Scientist: Let's begin with the target, a response regulator from the bacterium Kibdelosporangium philippinense, possibly just one domain of it. Its sequence is: MCRNGGHGVPERWTRRSGTVDTALVYVICRDRSGSSGPGSGSGRRREMGTMIRVLIVDDDLRVRSALRAFLGAHPGFDVIGEAAGSEAALEIARTLGPHVAVVDVHLPELDNGLELVHDLGEMKVPVVAISLDLAARHSALAAGASRFLDKASVPEFLLDALRQMT

The starting binder is a 69-residue minibinder with three helices: MPSIAEHLLIFMRALSRELPGDEEARRLARRALREIRRAPDDPRRIRSIMRLFFREYEEIRERRRRRRR

Computed backbone of the complex, before any changes:
Amino acid sequence: MCRNGGHGVPERWTRRSGTVDTALVYVICRDRSGSSGPGSGSGRRREMGTMIRVLIVDDDLRVRSALRAFLGAHPGFDVIGEAAGSEAALEIARTLGPHVAVVDVHLPELDNGLELVHDLGEMKVPVVAISLDLAARHSALAAGASRFLDKASVPEFLLDALRQMT
Amino acid sequence: MPSIAEHLLIFMRALSRELPGDEEARRLARRALREIRRAPDDPRRIRSIMRLFFREYEEIRERRRRRRR
Repeated sequence: MCRNGGHGVPERWTRRSGTVDTALVYVICRDRSGSSGPGSGSGRRREMGTMIRVLIVDDDLRVRSALRAFLGAHPGFDVIGEAAGSEAALEIARTLGPHVAVVDVHLPELDNGLELVHDLGEMKVPVVAISLDLAARHSALAAGASRFLDKASVPEFLLDALRQMT
Repeated sequence: MPSIAEHLLIFMRALSRELPGDEEARRLARRALREIRRAPDDPRRIRSIMRLFFREYEEIRERRRRRRR
């Protein structure tokens, strides 16, 4: 059990009541500070046994849970964080260093999924943008997404897209 | 190679087991699963089934948000 106490990064769960709540629940502590590993230069390509560290961003808890279960049922993926909105997503990305993010660009009205895609790209986190609105494809790619998927196509294409991006 | 239908089963099962007030969403998910089983190797048909599911699911979510007063 990891209790990261990090300021600026919400803790994984310390408050169960109702606030599950997005930002506080979804920070996952994944340290294995095994200093024996050259921690930084892991730019090597994905190989057998290498876990792809995934951040999921979608405002619907049920969809996030389905994505997490889907990725967890397949070898090679580790969902290291989940967020319902862009602020929490950026905090998780900065703190935990995902290899890739899956971002629903249709976030609640006070949030901007395309701006999140751009900001993650500035942090060198490649993005698979997803949406039920195919008209968002051009905008998502222009914002810097590496891939765009129709949300209904996710079970068909997501795993291969994530593998190709890392 | 796992079939697209198996991937969808995993995804839809997880979705249908979430939150309360899900009876209508669970019926939609089960209907989608039945339709996929009728054409498990037809990706275009499966994609159409999923798109319809998500559209109706979003309408359920919208209705619940409006009624959650």

How does it sit?

Colleague: Helices 1 and 3 do most of the work. The binding outcomes we'll discuss, like the structures, are computed from modeled complexes, not measured. Along helix 1 of the binder, Phe11 rests on the target's Ala66, Leu67 and Pro155, while Leu15 covers Arg62 and Val63. The loop after helix 1 stays near the target's Arg62, where binder Leu19 packs. Helix 3 is more electrostatic: binder Arg47 pairs with target Glu156, Arg51 with Asp150, and Arg61 with Asp59 and Asp60. Binder Phe54 adds a greasy contact with target Leu132, Lys151 and Ala152.

Scientist: Take P43K first. Pro43 is at the helix 3 end nearest target Glu156, so the edit puts a positive charge near a negative one. What happens?

Colleague: It ranks about level with the start in the prediction, so the starting design remains the best design so far. Pro43 makes only marginal contact with Glu156, and Lys43 has no steady target contact at all. The pose shifts a little, and binder Asp22 gains a salt bridge with target Arg62. A likely reading is that a charge helps little when it doesn't settle against its partner.

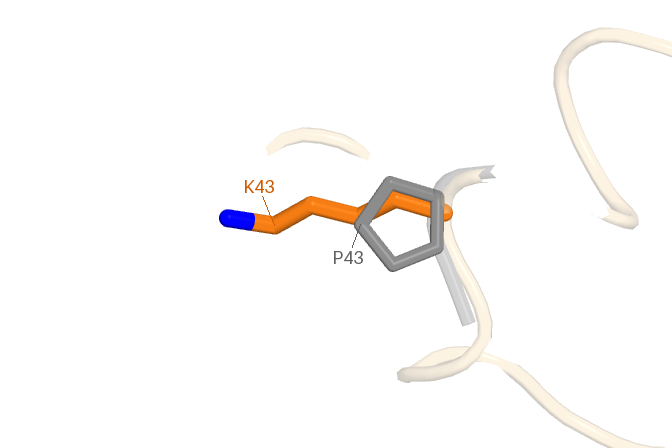
P43K, with the old side chain in gray and the new one in orange, the old binder being laid onto the new pose; target residues are blue in these close-ups, but none is close enough to be drawn here. These views use one predicted model apiece and draw its polar contacts as dashes; the description keeps to bonds found in a majority of the models.

Scientist: Now Y57H. Tyr57 is on helix 3 and hydrogen-bonds to the target's Asp60. Does a smaller, still polar ring do the same job?

Colleague: This variant scores far above the start in the prediction and becomes the best design so far. His57 keeps the hydrogen bond and packing at Asp60, and also packs on target Arg62. Elsewhere, binder Phe11 gains contact with Phe70 and Val154, and the backbone of Leu15 hydrogen-bonds to Arg62, though Glu18 loses its contacts with Arg62 and Ser65. The smaller ring may let the rest of the interface settle better, but that is an inference. Y57H is carried forward.

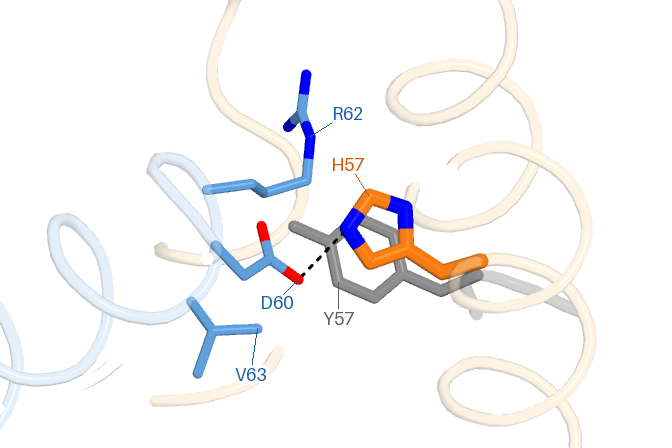
Y57H, with target residues Asp60, Arg62 and Val63 drawn and the old binder laid onto the new pose.

Scientist: Staying on helix 3, consider E58Q/R61E. Glu58 packs on target Leu132, and Arg61 bridges Asp59 and Asp60. One edit removes a charge and the other reverses one.

Colleague: The pair is expected to hurt badly, ranking far worse than the best design so far, so neither edit is kept. Glu61 loses both salt bridges and now sits near Asp60 with the same charge. Gln58 gives up Leu132 for a slight touch on His106. Repulsion at position 61 is the likeliest cause, but the edits come together, so the share owed to each is unknown.

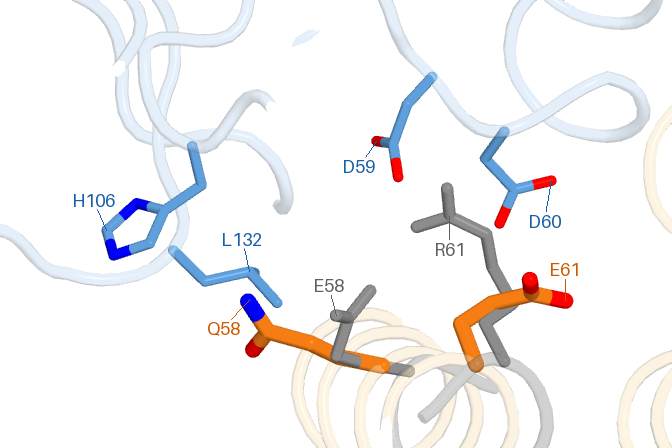
R61E and E58Q, with target residues Asp59, Asp60, His106 and Leu132 drawn.

Scientist: What about L19K? Leu19 is in the loop after helix 1, packed on target Leu61 and Arg62.

Colleague: It comes out behind in the prediction and isn't carried forward. Lys19 still lies against Arg62 and gains a hydrogen bond to target Ser65, but it loses Leu61. Swapping a greasy side chain for a positive one beside an arginine probably costs more than the new hydrogen bond returns.

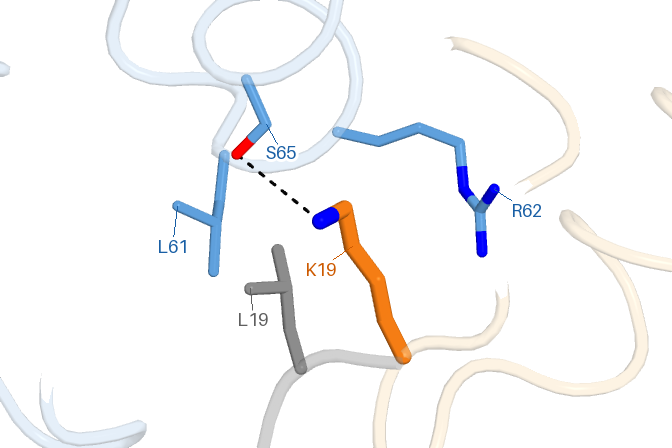
L19K, with target residues Leu61, Arg62 and Ser65 drawn.

Scientist: And L19V, which keeps that position greasy but trims it?

Colleague: No real change is predicted, and the best design so far stays as it is. Val19 holds the same two contacts, Leu61 and Arg62, despite a shift in the pose. A slightly smaller hydrophobic side chain seems to serve equally well here.

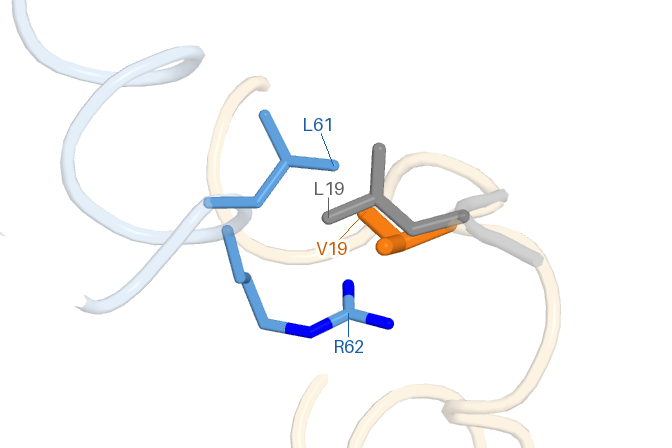
L19V, with target residues Leu61 and Arg62 drawn and the old binder laid onto the new pose.

Scientist: Then try L19V together with H7K. His7, on helix 1, packs on target Phe70, His74 and Pro155, and its side chain hydrogen-bonds to the backbone of Pro155.

Colleague: Together they rank better in the prediction, and H7K/L19V joins Y57H in the best design so far. Lys7 keeps Phe70 and Pro155 but gives up His74 and the hydrogen bond. Val19 again holds Leu61 and Arg62. Since L19V alone made no real difference, the gain depends on having H7K present, by itself or in combination. The contacts don't explain it, as position 7 has fewer than before.

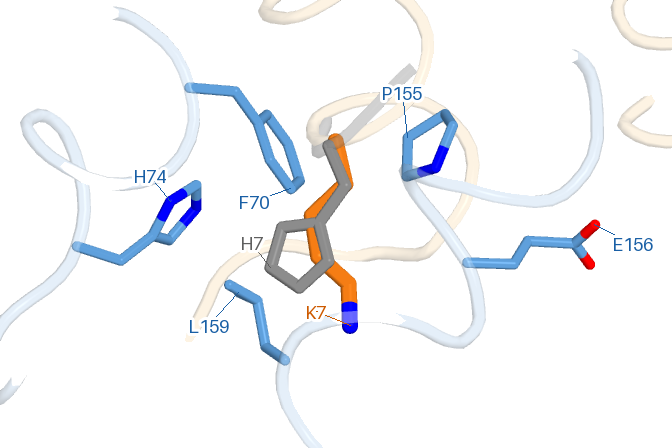
H7K, with target residues Phe70, His74, Pro155, Glu156 and Leu159 drawn.

Scientist: Now I10H/H57Y. This restores the original tyrosine at 57, and changes Ile10, a helix 1 residue packed on target Phe70, to histidine.

Colleague: The pair scores about the same as the best design so far, which is therefore kept with Ile10 and His57. His10 still packs on Phe70. Tyr57 keeps its hydrogen bond to Asp60 and also packs on Arg62. That tempers the lesson from Y57H: the histidine's predicted advantage may depend on the surrounding sequence, or I10H may be offsetting a loss. The pair can't tell us which.

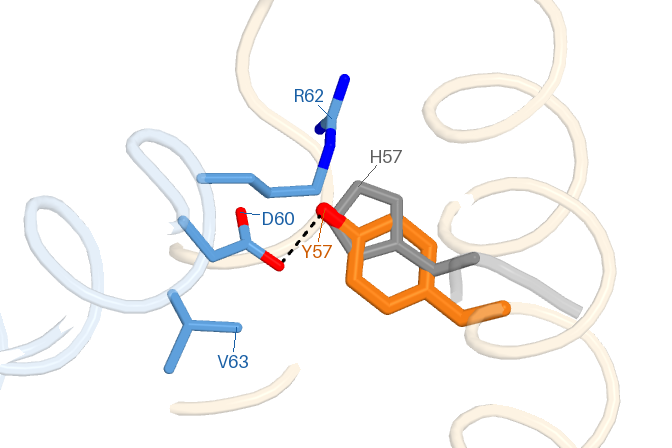
H57Y, with target residues Asp60, Arg62 and Val63 drawn.

Scientist: What does I10L do, with Ile10 replaced by another greasy side chain of the same size?

Colleague: Very little: it is predicted to match the best design so far, and isn't adopted. Leu10 packs on Phe70 just as Ile10 does, and binder Leu15 picks up packing on Arg62. Similar size and greasiness probably explain the tie.

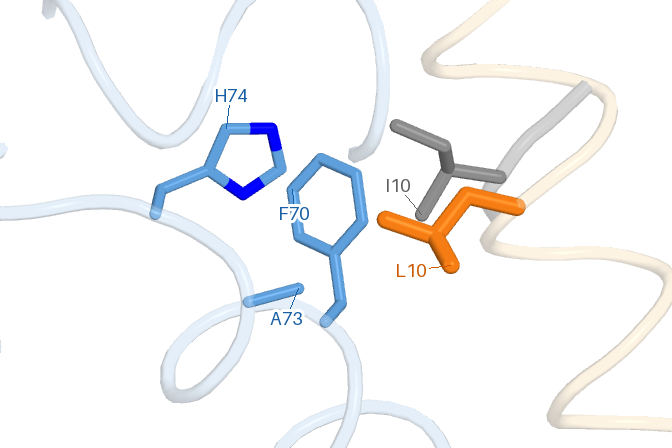
I10L, with target residues Phe70, Ala73 and His74 drawn.

Scientist: R17E reverses a charge in the loop after helix 1. Arg17 hydrogen-bonds to target Ser65 through its side chain and to Arg62 through its backbone.

Colleague: The prediction hardly moves, and Arg17 stays. Glu17 loses the Ser65 bond but keeps the one to Arg62. Because that bond comes from the binder's backbone, it can survive a change of side chain, which may be why the edit is tolerated.

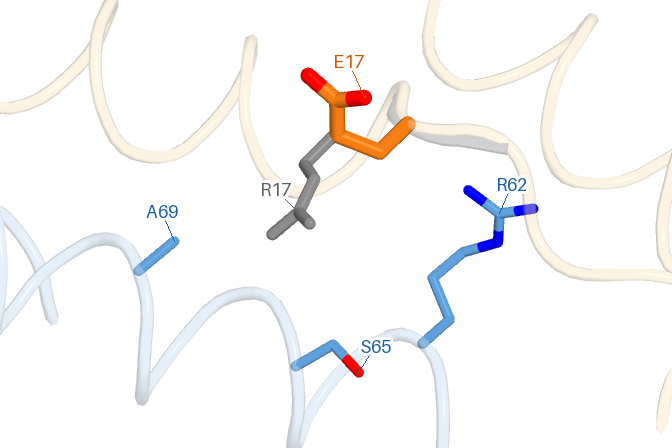
R17E, with target residues Arg62, Ser65 and Ala69 drawn.

Scientist: Next to consider is D22W, in the same loop region. Asp22 forms a salt bridge with target Arg62, plus a backbone hydrogen bond to it. Could a large aromatic ring stack there instead?

Colleague: This one ranks far worse, so Asp22 remains. Trp22 does pack on Arg62, but both the salt bridge and the backbone hydrogen bond disappear. The pose also shifts: Lys7 loses Pro155, Phe11 loses Val154 and Glu58 loses Leu132, while binder Leu28 finds the target's Trp13. Losing the negative charge opposite Arg62 is a plausible reason for the large predicted drop.

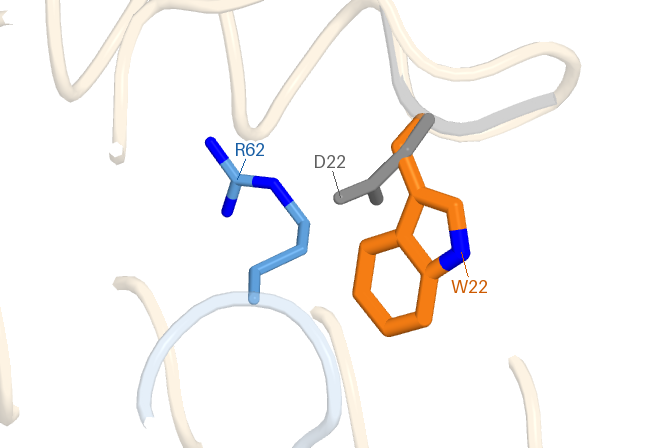
D22W, with target residue Arg62 drawn and the old binder laid onto the new pose.

Scientist: Back to helix 1 for I10E. Does a negative charge belong where Ile10 meets Phe70?

Colleague: It is tolerated, with a predicted rank about equal to the best design so far, which keeps Ile10. Glu10 still packs on Phe70, and adds packing and a hydrogen bond at target His74. That new polar contact may make up for the lost greasiness.

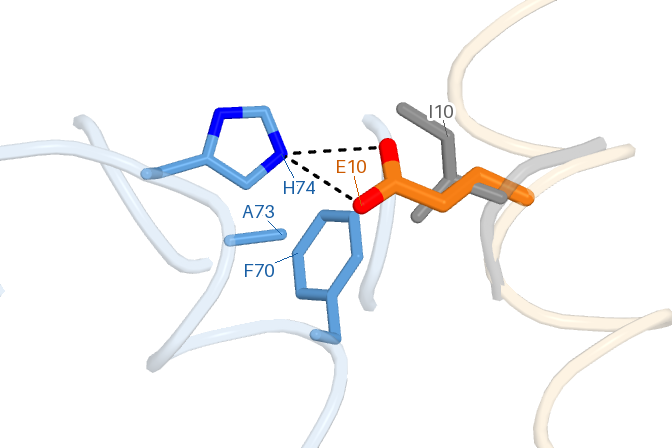
I10E, with target residues Phe70, Ala73 and His74 drawn.

Scientist: And I4R? Ile4, near the start of helix 1, packs on target Glu156, so arginine brings an opposite charge.

Colleague: Even so, it is expected neither to help nor to hurt, and Ile4 is kept. Arg4 packs on Glu156 as before, with no salt bridge showing in the model. Meanwhile Lys7 loses Pro155, Val19 loses Leu61 and Phe54 loses Leu132. Any benefit from the opposite charge may be offset by those losses.

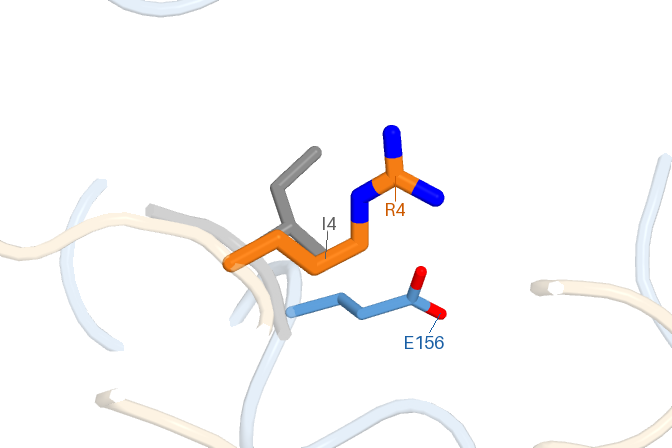
I4R, with target residue Glu156 drawn and the old binder laid onto the new pose.

Scientist: R61K returns to the position that faces Asp59 and Asp60, this time keeping the positive charge. Is lysine enough?

Colleague: It appears to be: the variant ranks level with the best design so far, though Arg61 is retained. Lys61 keeps the packing and salt bridge at Asp60 and loses the bridge to Asp59. Holding a positive charge against Asp60 is probably what matters most here.

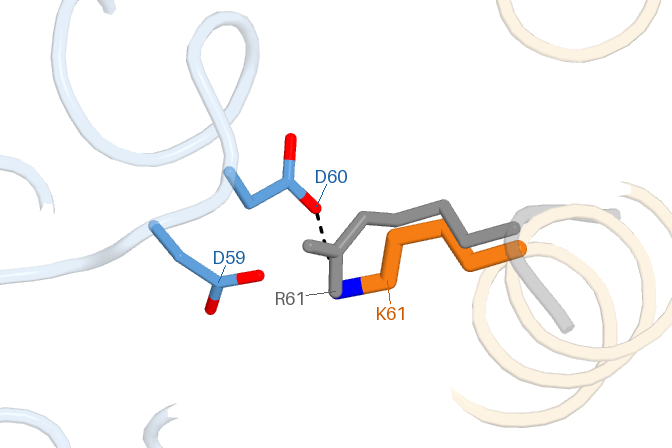
R61K, with target residues Asp59 and Asp60 drawn.

Scientist: Consider L8N. Leu8 is on helix 1, against target Pro155, and asparagine is smaller and polar.

Colleague: It comes out ahead in the prediction, so L8N is carried forward with Y57H, H7K and L19V. Asn8 still packs on Pro155. Binder Leu15 gains packing on Arg62, while Val19 loses Leu61. These modest exchanges don't really account for the gain; at most, they suggest this spot doesn't need a greasy side chain.

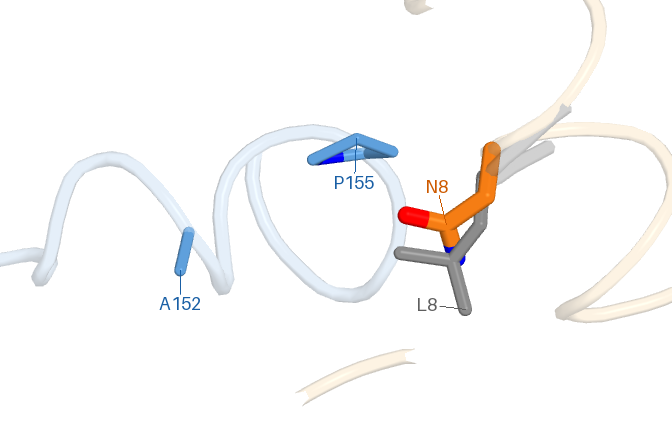
L8N, with target residues Ala152 and Pro155 drawn.

Scientist: V19A trims the loop position further. Val19 now packs on Arg62 alone. Is alanine still enough?

Colleague: It ranks worse than the best design so far, so Val19 stays. Ala19 only grazes Arg62, and Phe11 loses Val154 while Arg47 loses its packing on Ala152. Alanine is probably too small to cover Arg62 well.

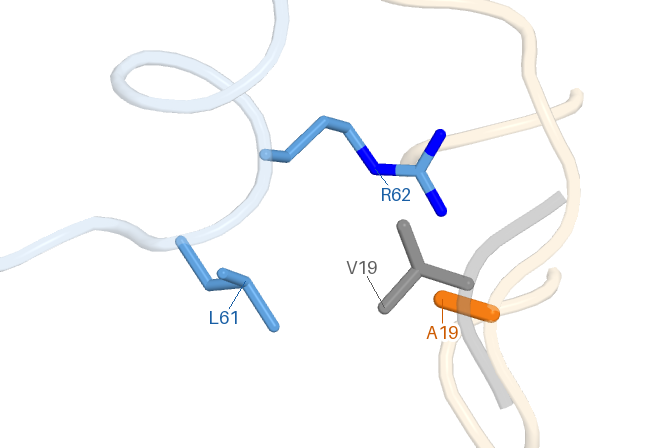
V19A, with target residues Leu61 and Arg62 drawn.

Scientist: R37A is on helix 2, away from the target. Does removing that charge matter?

Colleague: Not noticeably: the prediction is about the same, and Arg37 is kept. Neither side chain has a steady contact with the target, which fits the lack of effect.

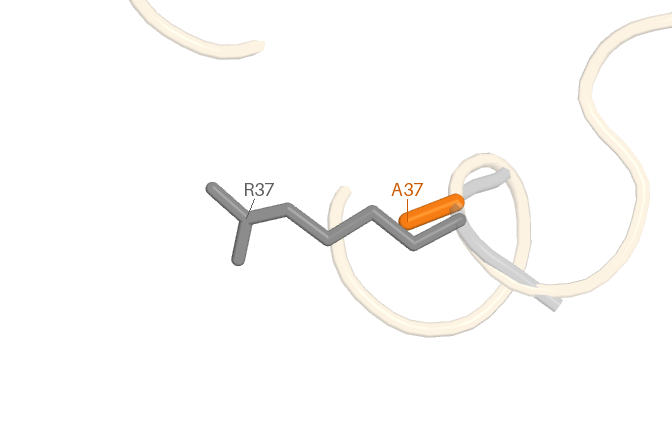
R37A, with no target residue close enough to be drawn.

Scientist: Finally for helix 1 and helix 2 together, I10L/I36V. Ile10 packs on Phe70 and His74, and Ile36 has no steady target contact.

Colleague: The pair scores level with the best design so far and isn't adopted. Leu10 keeps Phe70 and trades His74 for Ala73, while Val36 still touches nothing on the target. Around them, Pro2 gains His74 and Arg51 gains Leu132, but Asn8 loses Pro155, Leu15 loses Arg62 and Arg47 loses Ala152. Both edits keep a greasy side chain, which fits the small effect.

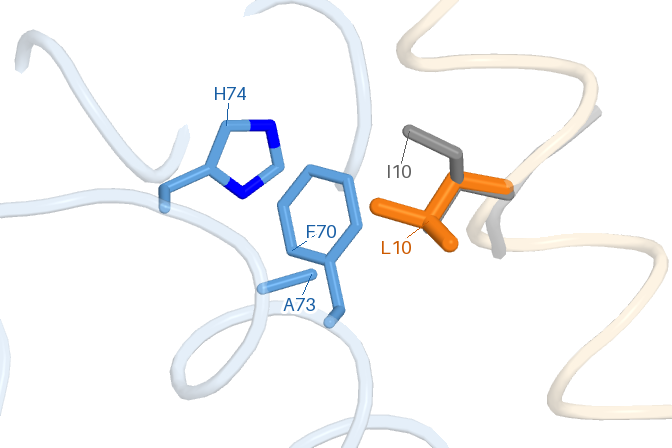
I10L, with target residues Phe70, Ala73 and His74 drawn.

Scientist: So which design stands at the end?

Colleague: The one carrying Y57H, H7K, L19V and L8N, predicted to rank far better than the start. Its sequence is: MPSIAEKNLIFMRALSREVPGDEEARRLARRALREIRRAPDDPRRIRSIMRLFFREHEEIRERRRRRRR

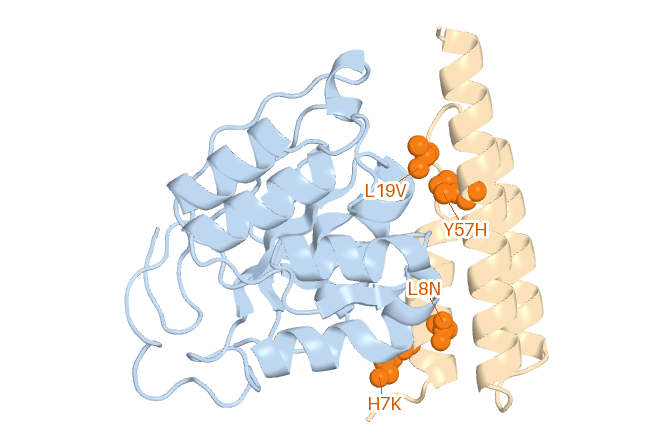
The whole final complex, with the target in pale blue, the binder in pale orange, and the side chains that differ from the start as orange spheres.

Scientist: What does this target want from a binder, then?

Colleague: The predictions favor a greasy helix 1 centered on Phe11 and Leu15, set against the target's Ala66, Leu67, Phe70 and Pro155, though neither residue was varied. Position 19 wants a mid-sized hydrophobic side chain over Arg62: leucine and valine rank alike, while lysine and alanine fall behind. Asp22 looks worth keeping as Arg62's charge partner, at least over tryptophan.

On helix 3, position 61 should stay positive to face Asp59 and Asp60. Lysine holds up there, while glutamate appears only in a pair that fares far worse. Position 57 suits a polar ring that can hydrogen-bond to Asp60. Histidine first ranks far above tyrosine, but the later tie with I10H leaves that preference uncertain. Arg47 and Arg51 pair with Glu156 and Asp150, which makes them sensible to keep, though they too are untested.

Other positions are forgiving. Position 10 accepts isoleucine, leucine and glutamate, and histidine in a pair. Asparagine is favored over leucine at 8, and lysine at 7 looks useful, though it was only tried alongside L19V. What to avoid is negative charge near Asp59 and Asp60, positive charge at position 19 beside Arg62, and the assumption that a new charge near an opposite one will pay off: P43K and I4R gain nothing in the prediction.